Researcher: The binder covers a patch of strands and neighbouring loops on a DUF4304 domain-containing protein from Cytophagales.

The target sequence is: MTSTSFETLLYQHLTPLFQRHQFVLLPEKRQYRNLTDAGFQTVMLFPTFYDHETILDVQLGCRNDQVEQIAQQFQTSQAISRPDANTLTAFITQFADYSSARFSIHSEKELLAVCDQIEQFFVSVGFDFLTASCALPAIDRLLNGQPEQLCPYVPNQMHRCYKGLIAASLNHNRHFKDLVDTYRHVFVQQTQNSYEQIRFERLIAFLQHYSAN

The starting minibinder is: MEGLSEVLKNIGKEVKKDLEKLEKELEQSVKDLEHALKNPKVPHVVSIPVPGPGGKLKKMYIGLEERDEEEIEELEEILEEAEKVLEEVRRRRR

Predicted complex (target, then binder):
């Protein structure tokens, strides 16, 4: 099965379900996207073509524009816009009962069966997660619930420190001051670059004035 | 992606047991990173072994969207670190 025929069949089978839930296929990005008032929701498809199999991974994502716009102001010294960046992501393997849902596909028959499993995941879990858990309180909980541990929803832990504090501030998290102390410690473990540390401290100062309101 | 190099350095230092499993997972990480560098314009997934609760190995999956030149350079640095850690694990197993 060629990569082009694989993707054609994949999209043919999945698009009706996602389209019914207001997602639009962006085939050049291997992604379905649903625009929301706060940003967008995404479903990303990651086929990897090996000689004797295709591995398919499936990822959920959402963007909160306010979180990302604040983060961008402080993450670099340059004004760089990243309008397609997700705030958080999760592979379907991170959900209960789906931990083995990294699919190994050898044939069209197996691809169709995998598409059915993907659809079952979204009908039972995935759409609910995107609707309920990508809201600001959920972003705060997912990023900040275990602040000392590696966050699986934002793999770059410096970005997690930024986005976590921003989400906590916007959501009026009562533990914001404790999070600041924790994430200072986490951030120093990720980099020895003093300019990056200064930028992070500028974010903290900004959020402390913002939260006081 | 800077945090990924540090995660890789830490896994190499902190994991003392089950080096066979760690080696296999690092080999997969190197393979994932090499494939992602060959195909920078399409999304890819990289799996990275990480320490879990109780010193158990966990996998972290990282989705990579279309990558610009700066992101490619960062991935090359991460690949170099993964290869160094893999070589160290192999040396410790000999």

What holds them together?

Modeller: Mostly nonpolar packing. The binder's two strands lay Val45 and Tyr61 against target Phe91, Val50 and Met60 against target Leu150, and Ile62 against target Pro155. Every structure and binding verdict here comes from computation, not from experiment.

Researcher: The first round pairs p.Glu6Ser, in the binder's first helix, with p.Gly63Phe, in its second strand. What happens?

Modeller: The pair is predicted to be deleterious, and no reliable binding pose emerges. Glu6 only grazes target Gln189, while Gly63 lies by target Phe46 and Phe91. A bulky ring may not fit there, though either mutation could be responsible.

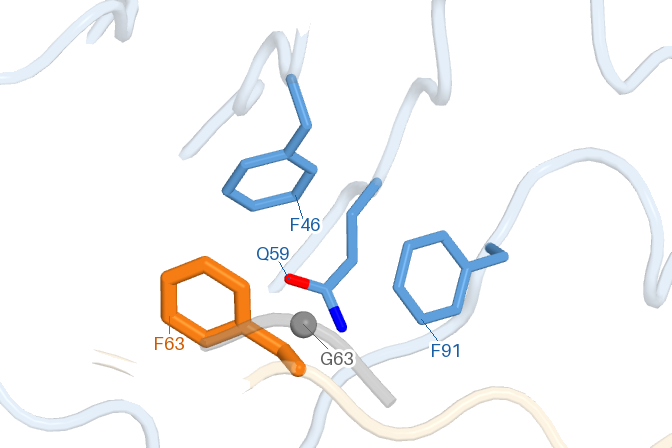
Position 63 in p.Gly63Phe is shown with target Phe46, Gln59 and Phe91, with the old residue gray, the new one orange and the target blue. Only one of the repeated predictions is pictured each time, with dashes for its possible hydrogen bonds; the text follows the consensus of the predictions, so the two can differ.

Researcher: And p.Tyr61Trp, on the second strand?

Modeller: It is expected to enhance affinity, and becomes the best design so far. Tryptophan keeps tyrosine's packing on target Phe91 and Arg102, reaches Thr93 and Gln94 too, and hydrogen-bonds to Thr93. The larger ring probably helps by covering more surface.

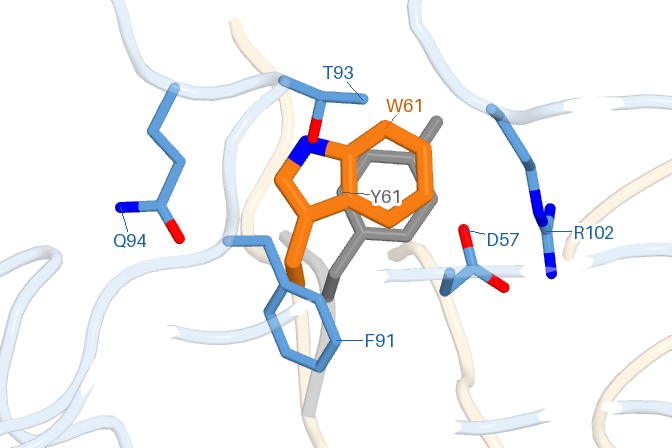
The p.Tyr61Trp site is shown with target Asp57, Phe91, Thr93, Gln94 and Arg102.

Researcher: What about p.Pro43Arg, in the loop before the first strand?

Modeller: The prediction is neutral, so proline stays. Arginine still packs on target Phe46 and adds a hydrogen bond to the backbone of target Lys29. Exposed hydrogen bonds compete with water, which may be why it brings no gain.

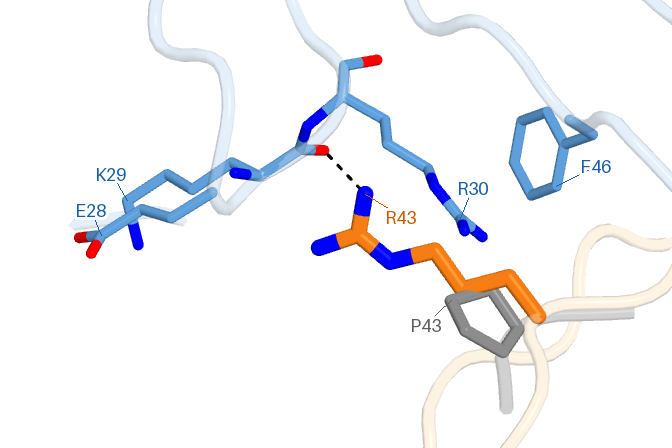
Target Glu28, Lys29, Arg30 and Phe46 accompany p.Pro43Arg.

Researcher: How does p.Lys31Met fare in the second helix?

Modeller: It is predicted to be neutral and is not kept. Lysine rests on target Tyr50, whereas methionine finds no lasting partner, suggesting that this contact is dispensable.

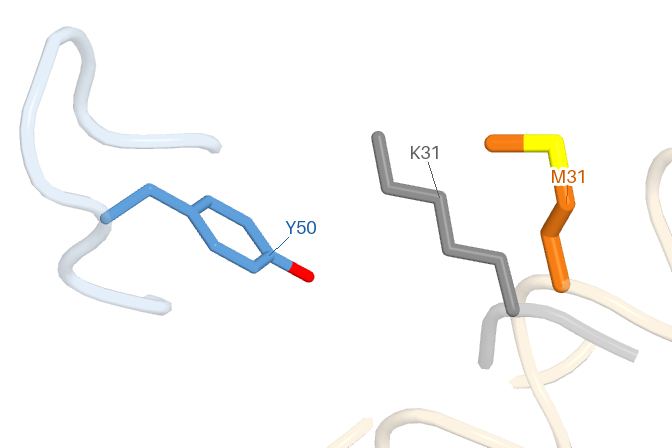
The p.Lys31Met site appears with target Tyr50.

Researcher: Suppose p.Trp61Phe comes with p.Glu65Ser, in the loop after the second strand.

Modeller: Affinity is expected to fall, and the pose becomes uncertain. Glu65 merely brushes target Met44, but phenylalanine at 61 is smaller than tryptophan and cannot donate the hydrogen bond to target Thr93. That is a plausible cause, though not an isolated one.

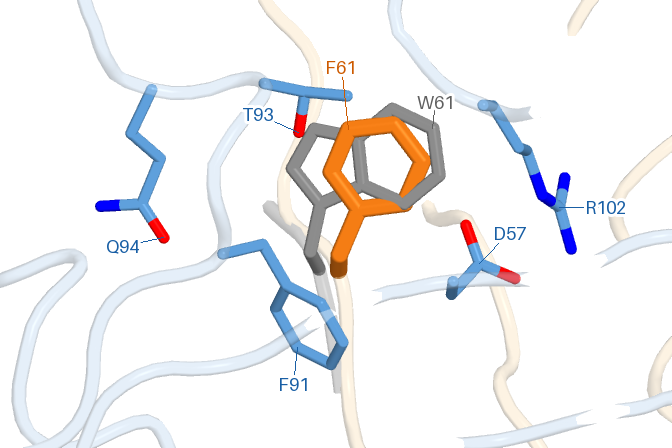
Target Asp57, Phe91, Thr93, Gln94 and Arg102 are drawn around p.Trp61Phe.

Researcher: What of p.Gly3Asn, p.Pro53His and p.Glu65Met together?

Modeller: They are predicted to be strongly deleterious, leaving no dependable pose. The original residues, in the first helix, first strand and a loop, only skim target Gln190, Gln149 and Met44 respectively. Such light contacts do not explain the loss.

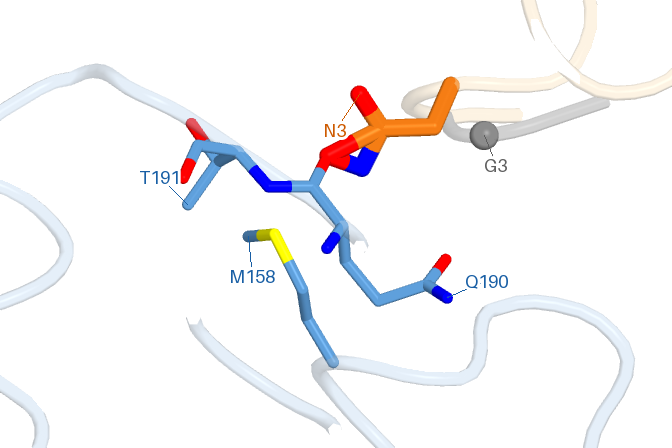
The p.Gly3Asn site is shown with target Met158, Gln190 and Thr191.

Researcher: Next is p.Ile62Met in the second strand, with p.Arg92Glu in the third helix.

Modeller: This pair is predicted to be beneficial, and both carry forward. Ile62 by now only grazes target Phe91 and Pro155, whereas flexible methionine settles on Pro155, and binder Met60 gains target Pro152. Binder Val45 and Trp61 lose hydrogen bonds to target Arg102 and Thr93. Position 92 has no stable contact either way, so nonpolar packing is the likelier explanation, though a charge effect remains possible.

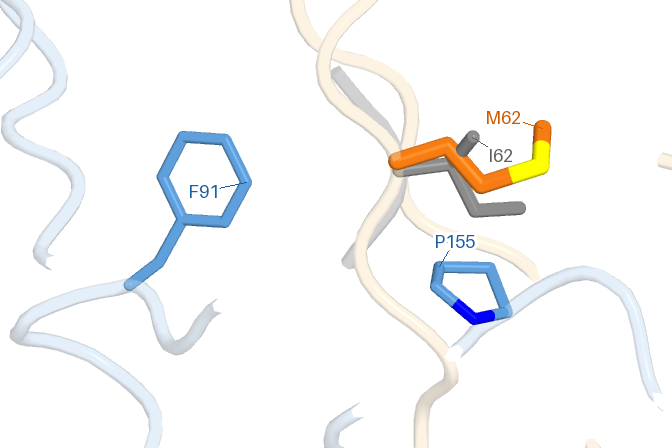
Target Phe91 and Pro155 are drawn with p.Ile62Met.

Researcher: And p.Gln28Glu with p.Glu83Lys, in the second and third helices?

Modeller: They are expected to reduce affinity, so both are dropped. Gln28 hardly reaches target Arg102, while glutamate forms a salt bridge with it, and the two lost hydrogen bonds return. Position 83 stays off the interface. The contacts do not account for this outcome.

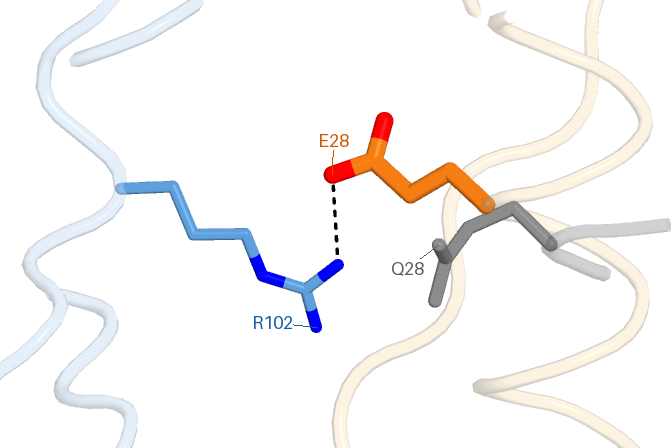
The p.Gln28Glu site appears with target Arg102.

Researcher: How about p.Lys31Arg with p.Gly63Ala?

Modeller: No real change in affinity is predicted, and neither is kept. Lys31 has no steady partner at this stage, while arginine packs on target Tyr50 and pairs with target Glu53. Alanine turns glycine's light touch on target Phe46 into packing, so a methyl group appears to fit.

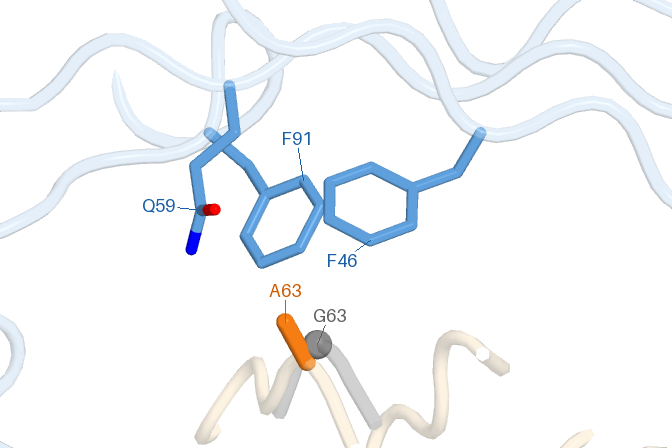
Target Phe46, Gln59 and Phe91 are shown around p.Gly63Ala.

Researcher: What follows from p.Gly3Phe, p.Asp32Arg in the second helix and p.His44Gln in the first strand?

Modeller: A large gain in affinity is expected, making this the best design so far. Phe3 packs on target Gln190, which glycine barely reached, and position 44 stays marginal beside target Phe46. Arg32 trades a salt bridge with target Arg102 for a nearby like charge, normally a penalty.

The pose also shifts. Binder Ile48 now packs on target Pro155, Lys58 on target Leu150, and the Pro51 backbone hydrogen-bonds to target Gln190. Binder Glu2 leaves target Met158 and the like-charged Glu196. The new seating may be what helps, but this round cannot divide the credit.

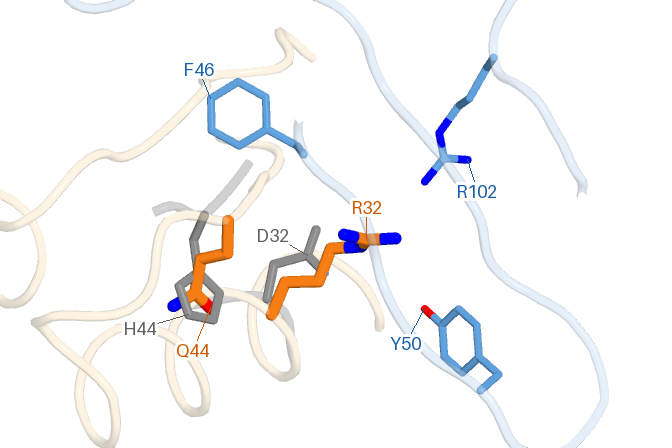
With the old binder laid onto the new pose, p.Asp32Arg and p.His44Gln are shown with target Phe46, Tyr50 and Arg102.

Researcher: Then what about p.Glu2Pro, at the start of the first helix, with p.Arg32Leu and p.Gln44Met?

Modeller: The combination is predicted to be deleterious. Position 2 moves from target Gln192 to Met158, Leu32 has no lasting contact, and position 44 still only brushes target Phe46. Removing the like charge brings no rescue: the binder shifts and loses its Ile48, Pro51 and Lys58 contacts.

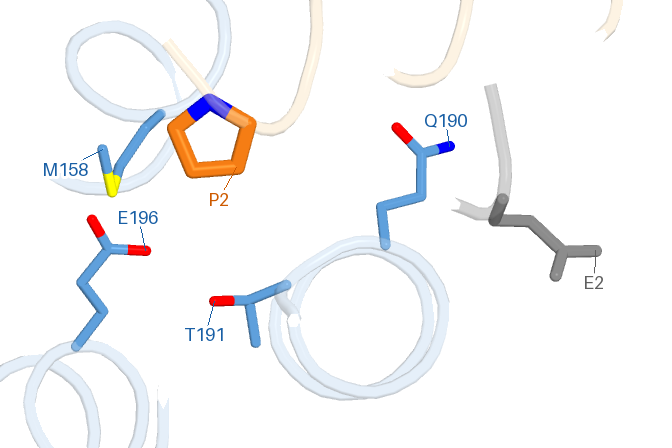
The p.Glu2Pro site is shown with target Met158, Gln190, Thr191 and Glu196, the old binder laid onto the new pose.

Researcher: And p.Arg32Asp alone, restoring the original residue?

Modeller: That is expected to reduce affinity, so arginine stays. Aspartate regains the salt bridge to target Arg102 and hydrogen-bonds to target Tyr50, but the pose shifts and the same three contacts disappear. This isolates a contribution from Arg32. The salt bridge may draw the binder into a poorer overall position.

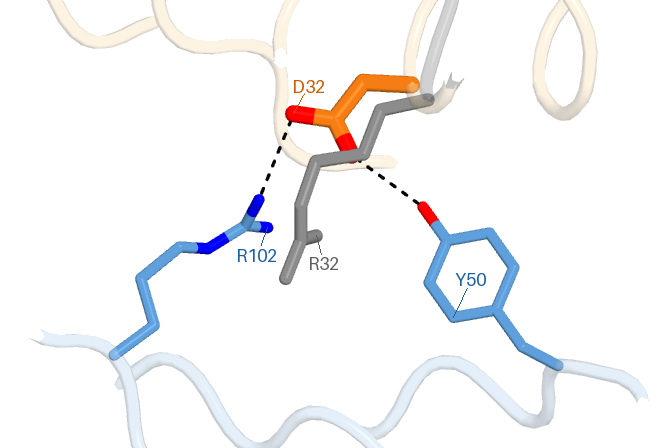
Target Tyr50 and Arg102 are drawn with p.Arg32Asp, the old binder laid onto the new pose.

Researcher: What do p.Gly12Leu in the first helix, p.Lys31Arg and p.Met60Phe do?

Modeller: Their predicted effect is deleterious. Positions 12 and 31 make no steady target contact before or after. Met60 spans target Leu150, Pro152 and Pro155, while phenylalanine exchanges Pro155 for Cys151. The binder shifts, losing its Ile48, Val50 and Pro51 contacts. A rigid ring may suit this loop less well, though the other mutations could contribute.

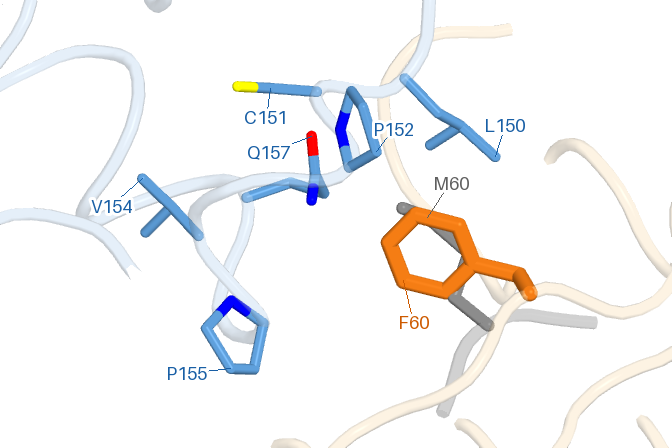
The p.Met60Phe site appears with target Leu150, Cys151, Pro152, Val154, Pro155 and Gln157.

Researcher: How about p.Glu2Asp and p.Phe3Tyr, with p.Glu74Tyr in the third helix?

Modeller: They are predicted to be neutral together, and are not kept. Asp2 and Tyr3 only skim target Gln192 and Gln189. Position 74 trades a hydrogen bond to target His159 for packing on Asn156 and Met158, and binder Glu70 gains a salt bridge to target Arg82. These gains may offset the Ile48, Pro51 and Lys58 contacts, which are lost here too and so seem replaceable.

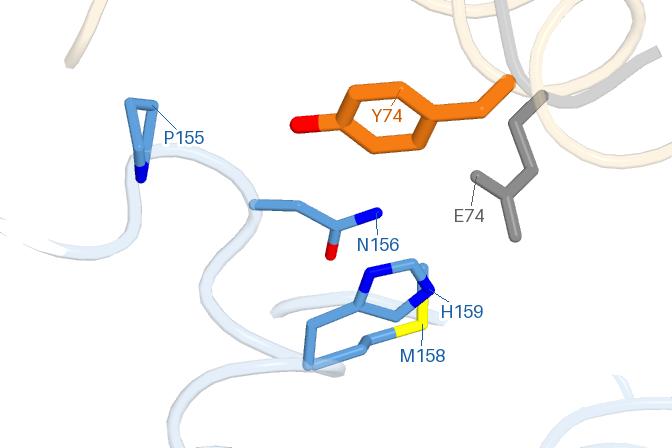
Target Pro155, Asn156, Met158 and His159 are shown with p.Glu74Tyr.

Researcher: And p.Glu2Ser, p.Phe3Leu and p.Trp61Asp?

Modeller: A steep drop in affinity is expected, with no trustworthy pose. The original residues pack on target Gln192, Gln190 and Phe91 respectively. A small, charged aspartate is a poor partner for Phe91's ring, but three contacts change at once.

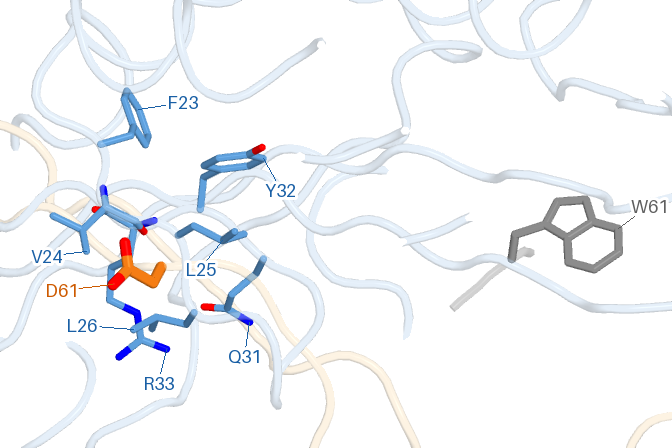
The p.Trp61Asp variant, laid onto the earlier design's pose, is shown with target Phe23, Val24, Leu25, Leu26, Gln31, Tyr32 and Arg33.

Researcher: What if p.Gln28Glu accompanies p.Arg32Asp?

Modeller: The pair is predicted to be deleterious. Gln28 has no steady contact and Arg32 sits near target Arg102, whereas both acids form salt bridges with it. The binder again shifts and gives up its Ile48, Pro51 and Lys58 contacts, much as with aspartate alone.

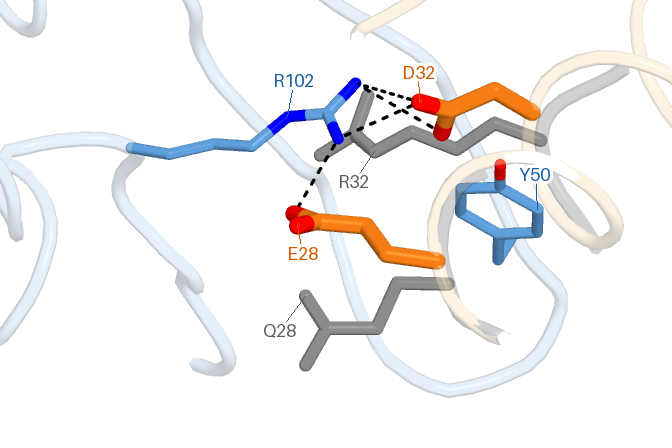
With the old binder laid onto the new pose, p.Gln28Glu and p.Arg32Asp appear with target Tyr50 and Arg102.

Researcher: What does p.Glu2Arg do by itself?

Modeller: It is expected to reduce affinity sharply. Glutamate packs on target Gln192, but arginine finds no stable partner, and the shifted binder loses its Ile48 and Pro51 contacts. An acid at a helix's start suits the helix dipole, so reversing the charge may unsettle this end. That would fit aspartate being tolerated, and proline and serine appearing in deleterious combinations.

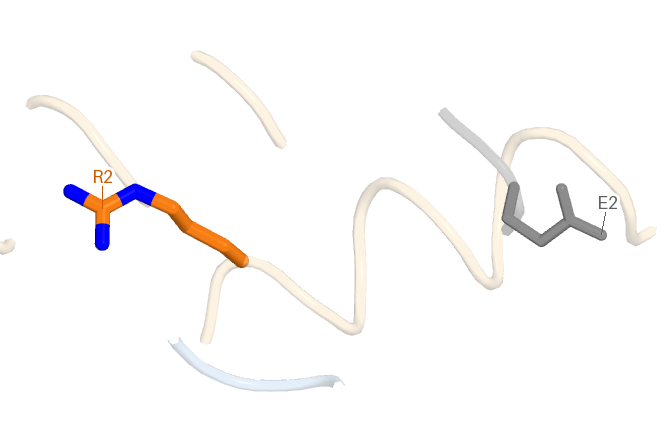
The p.Glu2Arg site is shown with the old binder laid onto the new pose and no target residue near enough to draw.

Researcher: And p.Phe3Leu with the loop mutations p.Pro43Thr and p.Asp68Ser?

Modeller: These are predicted to be strongly deleterious, and no convincing pose remains. Phe3 packs on target Gln190, Pro43 on target Phe46, and Asp68 forms a salt bridge with target Arg82, which neutral serine cannot do. Leu3 features in both this collapse and an earlier one, but never alone.

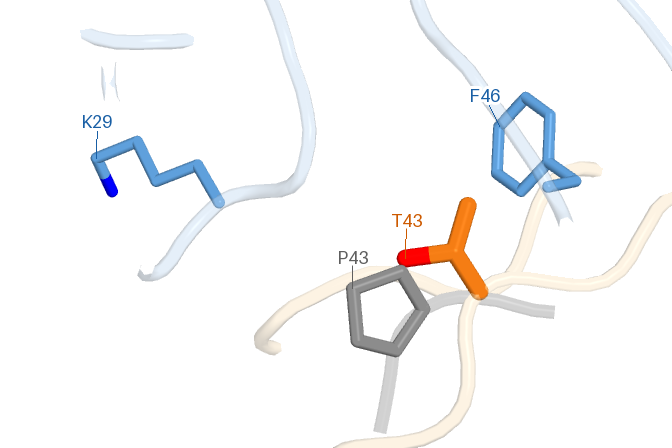
The p.Pro43Thr variant, laid onto the earlier design's pose, is shown with target Lys29 and Phe46.

Researcher: Which design comes out best overall?

Modeller: The one carrying p.Gly3Phe, p.Asp32Arg, p.His44Gln, p.Tyr61Trp, p.Ile62Met and p.Arg92Glu. Its modelled interface is confident, and its predicted binding is far better than the starting design's.

Its sequence is: MEFLSEVLKNIGKEVKKDLEKLEKELEQSVKRLEHALKNPKVPQVVSIPVPGPGGKLKKMWMGLEERDEEEIEELEEILEEAEKVLEEVRRERR

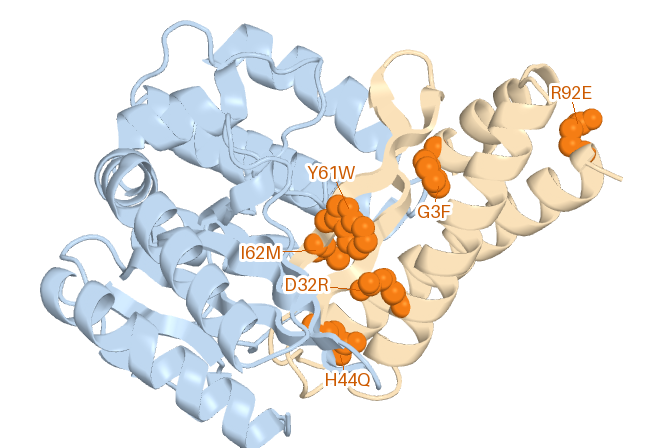
The whole final complex shows the target in pale blue and the binder in pale orange, with side chains that differ from the start as orange spheres.

Researcher: So what does this target want from a binder?

Modeller: The predictions favor nonpolar strands over two patches. Binder Pro43 and Val45 cover target Phe46, and Val45 and the large aromatic Trp61 cover target Phe91. Binder Ile48, Val50, Lys58 and the flexible Met60 and Met62 cover the target loop from Leu150 to Pro155.

At the edges, they favor an acid at binder position 2 and arginine at 32, and probably an aromatic ring at 3, near target Gln190, and a small residue at 63. Binder Asp68 and Glu74 supply polar links to target Arg82 and His159, though their individual worth is unresolved.

They disfavor arginine at 2 and, less certainly, a smaller residue at 61 or a ring at 60. They also disfavor adding acids at 28 or 32 to pair with target Arg102: each such variant gains a salt bridge, yet is expected to bind less well.